The target is a BON domain-containing protein from a Chloroflexota bacterium; the sequence below may be only one domain of it.

Target sequence: MQNNKRRTSDTLKPATYQIKLQGKLDESWSSWFDEMTVTAEIDADGRPITTLTGRVTDQPALHGLLSRIRDLGLLLLSVQRIN

Starting minibinder sequence: MEEEFTFSISFYGDGNSEEVKDVLLILIDLIEQLKEDEDDEEVKDDYSQLLDKLKSILKSGSDGHFTIDFSYRN

Every structure and every binding effect described here comes from computation; none has been measured in a laboratory.

## Mutant 1: positions 27 and 33

The first mutant carries two changes in the binder's helix 1, L to F at position 27 and Q to H at position 33. It is predicted to impair binding, so the starting design remains the parent. In the parent, L27 only grazes the target's L66, L76 and V79, while Q33 makes an H-bond to the target's R70. The mutant has no reliably modelled placement on the target, so the fate of these contacts is unknown. One plausible reason is size: F is bulkier than L and may not fit where L27 sits. The H at position 33 could equally be to blame, since the two changes were not separated.

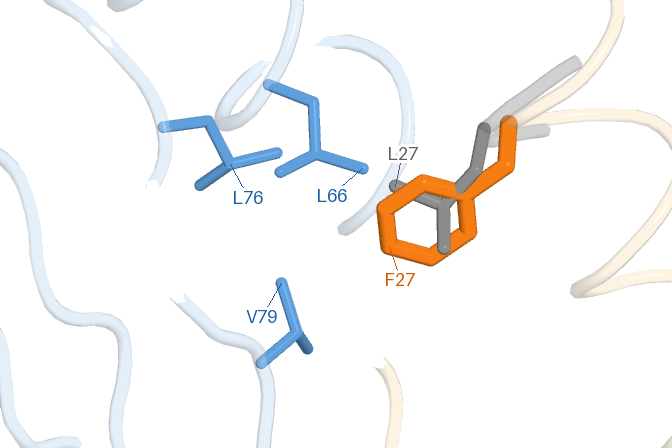
Close-up of L to F at position 27, with the old side chain in gray, the new one in orange and the target's L66, L76 and V79 in blue. The close-ups each come from a single predicted structure, whose polar contacts are dashed; some don't hold up in repeat predictions, and the text doesn't count them.

## Mutant 2: positions 6, 19 and 29

This mutant combines T to V at position 6 in strand 1 with E to D at position 19 and D to T at position 29, both in helix 1. Predicted affinity falls by a large margin, and the parent is kept. In the parent, T6 lies at the fringe of the target's L77, E19 rests against the target's K13, and D29 makes an H-bond to the target's H63. None of the three replacements has a trustworthy modelled position. D keeps the negative charge of E but is shorter, so it may reach K13 less well. That is only one candidate, because the changes at 6 and 29 came along with it.

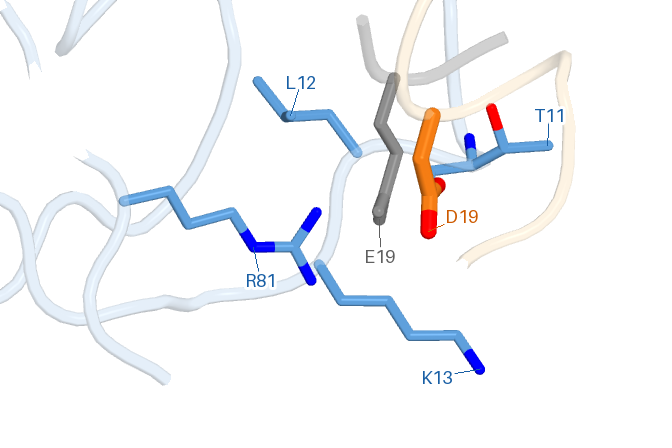
Close-up of E to D at position 19, with the target's T11, L12, K13 and R81.

## Mutant 3: positions 3 and 72

Here E becomes Y at position 3, in the loop before strand 1, and Y becomes R at position 72 in strand 2. The modelled interaction gets weaker, and the parent does not change. E3 forms a salt bridge with the target's R47 in the parent, and Y72 lies against the target's L75 while its side chain makes an H-bond to the backbone of L76. The mutant's binding pose is too uncertain to read new contacts from. A likely contributor is charge: Y cannot replace the salt bridge that E3 makes with R47. How much the R at position 72 adds to the loss cannot be told.

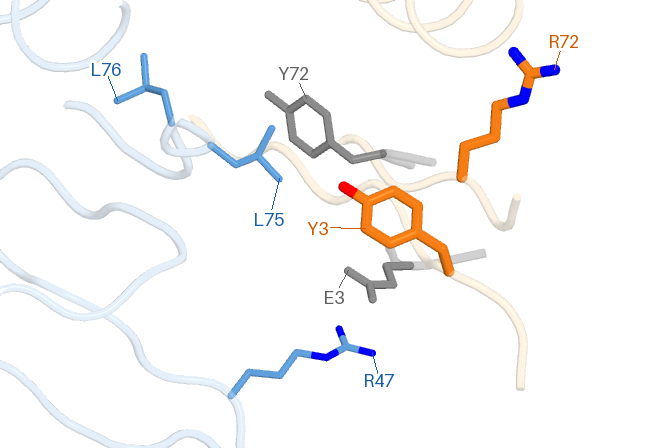
Close-up of E to Y at position 3 and Y to R at position 72, laid onto the earlier design's pose, with the target's R47, L75 and L76.

## Mutant 4: positions 7 and 27

The changes are F to R at position 7 in strand 1 and L to V at position 27 in helix 1. This mutant is predicted to impair binding severely, so the parent carries on unaltered. In the parent, F7 covers the target's L76 and L77, a greasy stretch of strand and loop, and L27 makes its loose contact with L66, L76 and V79. No dependable pose emerges for the mutant. The probable reason is that R brings a positive charge to a spot where an aromatic ring had been sitting on leucines. V at position 27 is also smaller than L, and its share remains open.

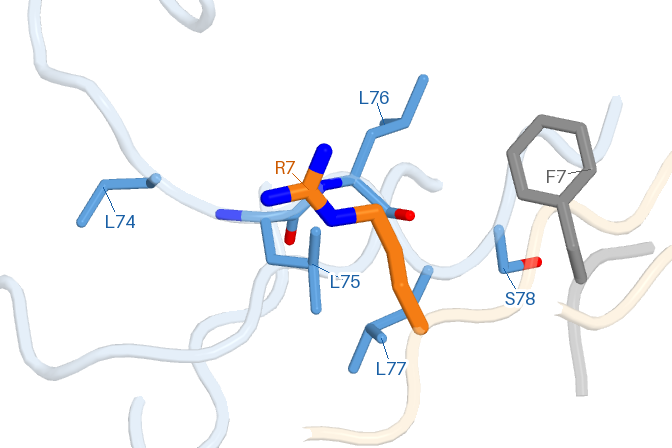
Close-up of F to R at position 7, laid onto the earlier design's pose, with the target's L74, L75, L76, L77 and S78.

## Mutant 5: positions 9, 12 and 30

Three changes come together: I to L at position 9 and Y to Q at position 12, both in strand 1, and L to H at position 30 in helix 1. The modelled interaction gets stronger, and all three changes pass into the new parent. L9 now sits firmly against the target's V79, which I9 only brushed. Q12 keeps the backbone-to-backbone H-bond with the target's R81 but gives up Y12's contacts with Q80 and I82, along with a second H-bond from the binder's backbone to R81. H30 still covers L66 and R70, as L30 did. The closer hydrophobic contact at position 9 may help, though no single change can be credited.

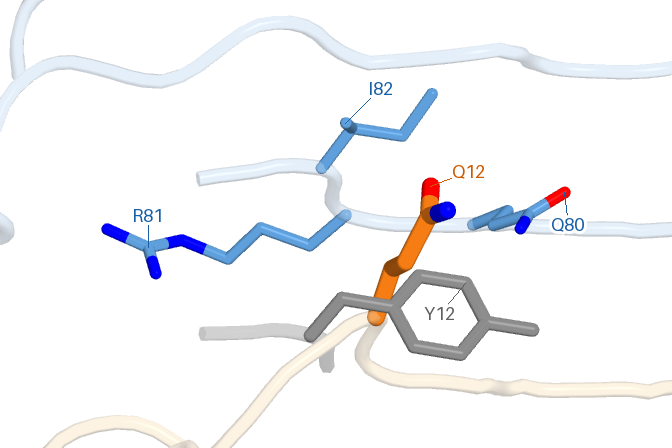
Close-up of Y to Q at position 12, with the target's Q80, R81 and I82.

## Mutant 6: positions 10 and 23

This mutant changes S to T at position 10 in strand 1 and V to F at position 23 in helix 1. It is predicted to improve binding, and both changes join the parent. T10 reproduces what S10 did: backbone H-bonds with the target's V79 and R81, and contact with Q80. Position 23 changes more. V23 touched the target's L12 and L62, whereas F23 leaves L12, keeps L62 and adds Y17 and V79. Nearby, Q12 regains its backbone H-bond to R81. The larger aromatic side chain probably helps by covering more hydrophobic surface, although T10 was never tested apart from it.

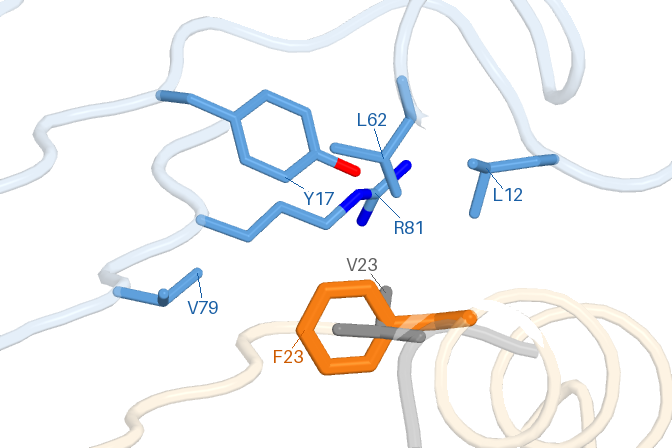
Close-up of V to F at position 23, with the target's L12, Y17, L62, V79 and R81.

## Mutant 7: position 19

A single change is made, E to A at position 19 in helix 1. Predicted affinity drops steeply, and the parent stays. In this parent E19 does a good deal: it lies against the target's L12 and K13, its side chain makes an H-bond to the backbone of K13, and it forms a salt bridge with R81. The model cannot place the mutant with any certainty. Because this is the only change, the loss belongs to position 19. A has neither the charge nor the H-bonding group of E, which is the likely reason.

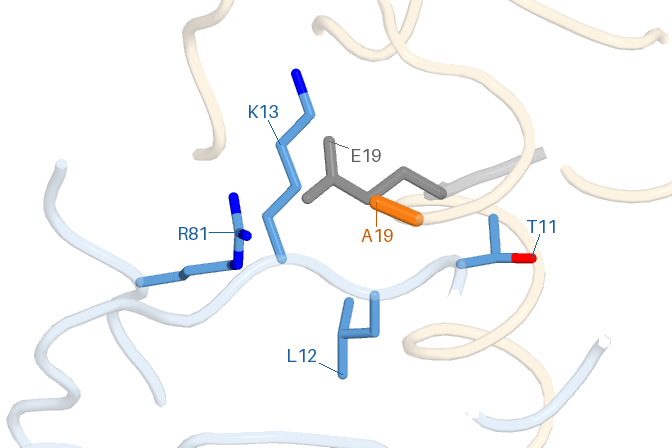
Close-up of E to A at position 19, laid onto the earlier design's pose, with the target's T11, L12, K13 and R81.

## Mutant 8: positions 11 and 23

The pair is F to L at position 11 in strand 1 and F to N at position 23 in helix 1. The modelled interaction becomes much weaker, and the parent is retained. F11 lies along the target's R81, while F23 fills the space between Y17, L62 and V79. With the changes in place, the prediction offers no pose worth interpreting. N is smaller and more polar than F, so it probably suits the hydrophobic surroundings of position 23 poorly. L at position 11 gives up an aromatic ring beside R81 and may share the blame.

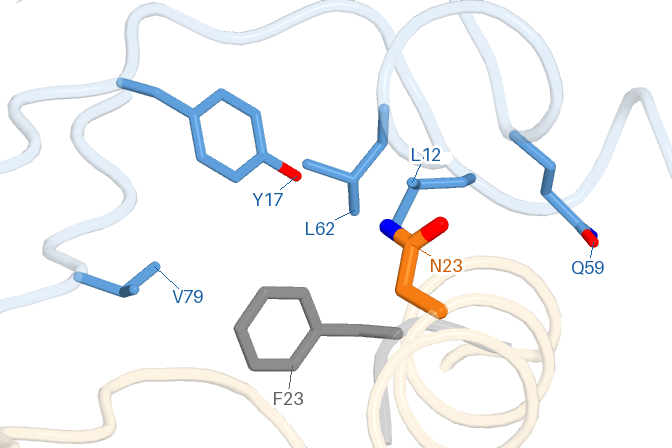
Close-up of F to N at position 23, laid onto the earlier design's pose, with the target's L12, Y17, Q59, L62 and V79.

## Mutant 9: positions 19, 47 and 72

Three changes are combined: E to D at position 19 in helix 1, Y to K at position 47 in helix 2, and Y to H at position 72 in strand 2. Binding is predicted to suffer badly, and the parent is unchanged. E19 holds K13 and R81 as before, Y72 contacts L75 and the backbone of L76, and Y47 has no lasting contact with the target. The mutant's placement is again unresolved. The shorter D may fail to span the distance that E covers, even with its charge intact. The other two changes keep that from being certain.

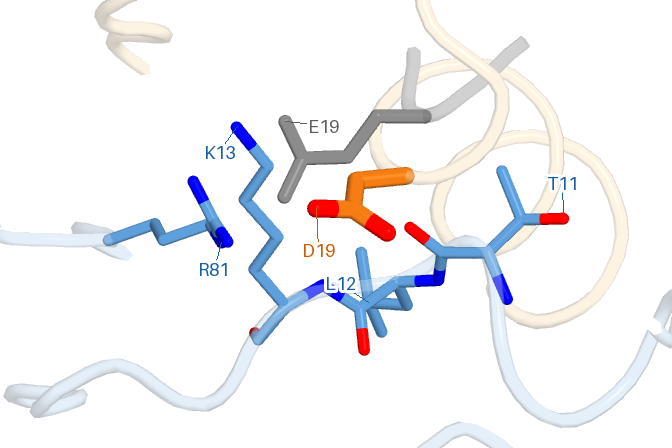
Close-up of E to D at position 19, laid onto the earlier design's pose, with the target's T11, L12, K13 and R81.

## Mutant 10: positions 5 and 72

This mutant changes F to Y at position 5 in strand 1 and Y to H at position 72 in strand 2. Predicted affinity rises, and both changes are carried forward. F5 had touched the target's Q22, R47, L75 and L77. Y5 keeps only L75, but its side chain gains an H-bond to the backbone of L76. That is the bond Y72 used to make, and H72 no longer has a steady contact with the target. Y5's hydroxyl, which F lacks, plausibly makes up for the lost contacts. Around it, F7 reaches S78, E19 reaches T11 and F23 reaches R81, while Q12 loses its backbone H-bond to R81.

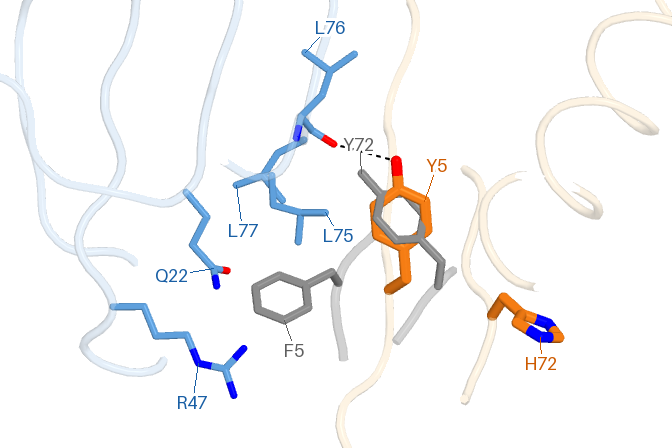
Close-up of F to Y at position 5 and Y to H at position 72, with the target's Q22, R47, L75, L76 and L77.

## Mutant 11: positions 18, 19 and 22

All three changes fall in helix 1: E to D at position 18, E to L at position 19 and D to P at position 22. The mutant is predicted to bind far less well, so the parent holds. In the parent, E18 makes slight contact with the target's T11, D22 makes an H-bond to T11, and E19 keeps its salt bridge with R81 and its H-bond to the backbone of K13. The mutant's pose is not resolved. Neither L nor P has a side chain that can H-bond, so the polar links at 19 and 22 are probably lost together.

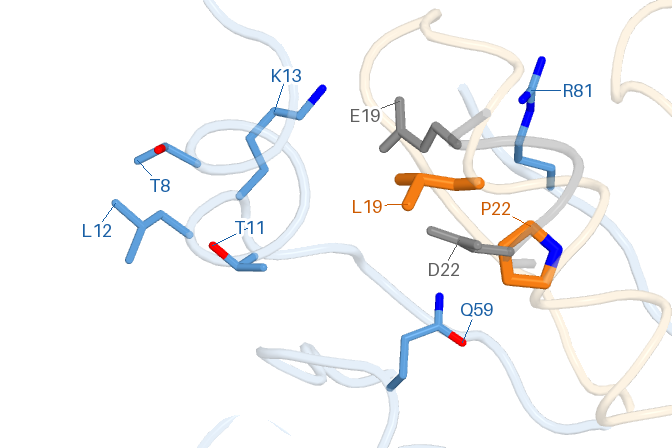
Close-up of E to L at position 19 and D to P at position 22, with the target's T8, T11, L12, K13, Q59 and R81.

## Mutant 12: positions 11, 13 and 23

The changes are F to W at position 11 in strand 1, G to H at position 13 in the loop that follows, and F to D at position 23 in helix 1. The modelled interaction weakens greatly, and the parent remains. This time there is a pose to examine, and the binder has shifted in it. W11 meets V79 instead of R81, and H13 takes up a place against R81. D23 keeps only Y17, now with an H-bond, and loses L62, V79 and R81. Strand 1 forms new backbone H-bonds with L77 and V79, but Y5 loses its H-bond to L76 and F7 loses L76 and S78. A charged D is a likely misfit where F23 met hydrophobic residues, though the three changes cannot be disentangled.

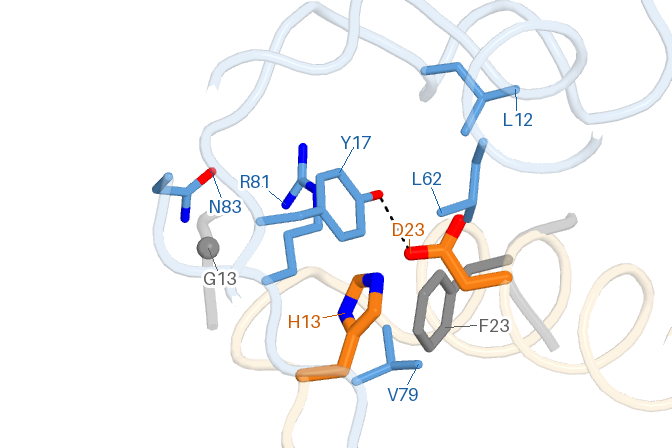
Close-up of F to D at position 23 and G to H at position 13, with the target's L12, Y17, L62, V79, R81 and N83.

## Mutant 13: positions 12 and 18

Q becomes E at position 12 in strand 1, and E becomes Q at position 18 in helix 1. Predicted affinity falls sharply, and neither change is kept. Q12 pairs with R81 backbone to backbone and touches I82; E18 lies at the edge of T11. No firm pose is available for the mutant. The contacts do not explain the size of the loss, since a negative charge near R81 might have been expected to do no harm.

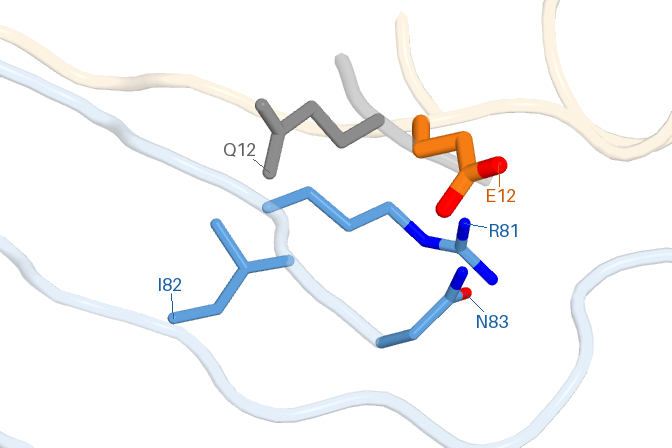
Close-up of Q to E at position 12, laid onto the earlier design's pose, with the target's R81, I82 and N83.

## Mutant 14: position 26

One change is made, I to H at position 26 in helix 1. It is predicted to impair binding strongly, and the parent stands. I26 nestles against the target's Q59 and L62, and the model gives no settled position for its replacement. With nothing else altered, the loss can be assigned to this position. H is more polar than I and probably a poorer partner for L62.

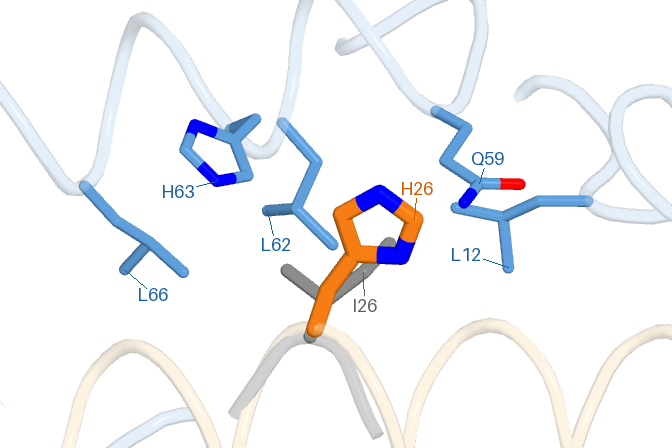
Close-up of I to H at position 26, laid onto the earlier design's pose, with the target's L12, Q59, L62, H63 and L66.

## Mutant 15: positions 9 and 12

Both changes are in strand 1, L to F at position 9 and Q to S at position 12. The modelled interaction gets much weaker, and the parent is kept. Locally the contacts look respectable: F9 keeps V79 and adds L76, and S12 keeps the backbone pairing with R81 while its side chain adds an H-bond to R81's backbone. The costs are I82, which S12 no longer touches, Y5's H-bond to L76, and F7's contacts with L77 and S78. The bulkier F9 may disturb its neighbors in the strand, but S12 changed at the same time.

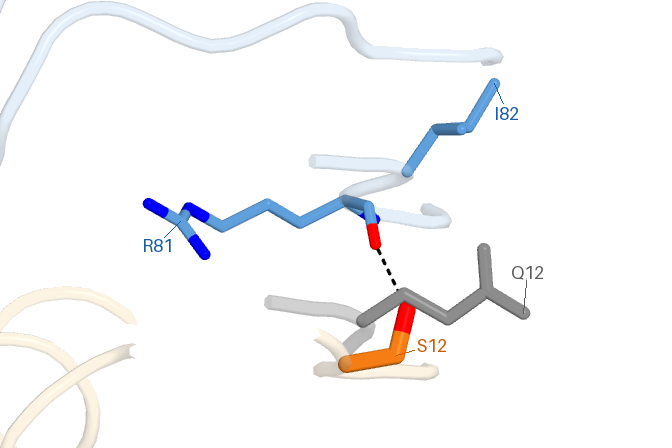
Close-up of Q to S at position 12, with the target's R81 and I82.

## Mutant 16: position 15

This mutant has one change, G to D at position 15, in the loop between strand 1 and helix 1. It is predicted to improve binding, and D15 enters the parent. Neither G15 nor D15 has a steady contact with the target. Elsewhere Q12 recovers its backbone H-bond to R81, and E19 lets go of T11. These small shifts do not clearly account for the gain.

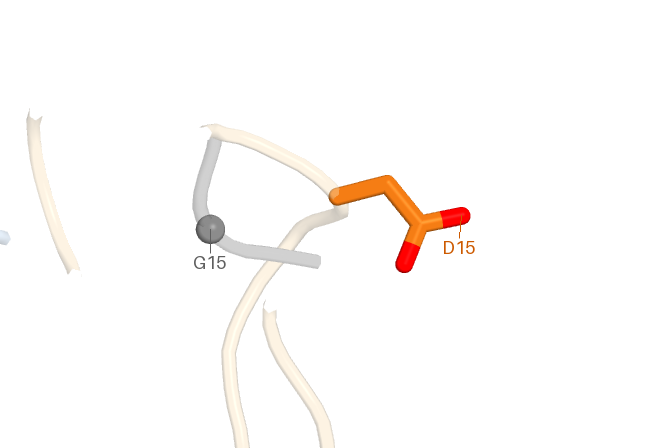
Close-up of G to D at position 15, with the old binder laid onto the new pose and no target residue close enough to be drawn.

## Mutant 17: position 4

The change is E to T at position 4, in the loop before strand 1. Predicted affinity falls, and E4 stays. Position 4 has no steady contact with the target before or after. The mutant even gains an H-bond from H30's side chain to the backbone of L66, so the contacts leave the loss unexplained.

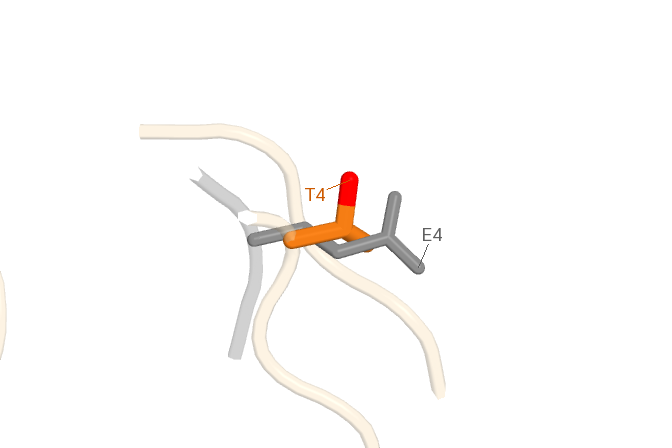
Close-up of E to T at position 4, with no target residue close enough to be drawn.

## The final design

The best design overall is the parent that came out of the change at position 15. It is predicted to bind far better than the starting design, and it differs by Y5, L9, T10, Q12, D15, F23, H30 and H72.

Final binder sequence: MEEEYTFSLTFQGDDNSEEVKDFLLILIDHIEQLKEDEDDEEVKDDYSQLLDKLKSILKSGSDGHFTIDFSHRN

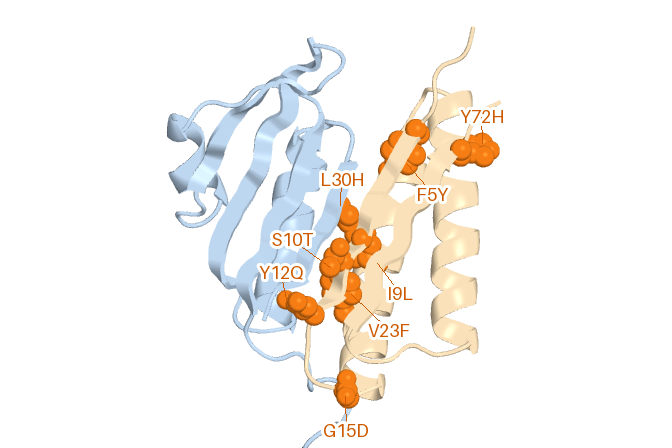
The whole final complex, with the target in pale blue, the binder in pale orange and the side chains that differ from the start as orange spheres.

## What this target wants from a binder

The predictions favor a binder that lays strand 1 along the target's strand from L77 to I82 and sets helix 1 against the target's helix and the loop around K13.

In the strand, positions 8, 10 and 12 pair through their backbones, with T accepted at 10 and Q at 12. E or S at 12 appeared only in losing pairs, so caution is fair there. Position 7 favors an aromatic residue over L76 and L77, and R looks unsuitable. Y at 5 can hold the backbone of L76, L at 9 meets V79, and F at 11 lies against R81.

In the helix, position 19 gives the clearest lesson. It favors E, facing K13 and R81: A alone is predicted to be very costly, and D and L fared badly in company. Position 23 favors a large aromatic residue among Y17, L62 and V79, while polar N and charged D came with heavy losses. Position 26 favors hydrophobic I against L62, not H. Position 30 tolerates H beside L66 and R70, and Q33 and D37 offer polar and charged partners to R70.

Residues away from the interface still matter in the predictions: D is favored at 15 and E at 4, for reasons the contacts do not show.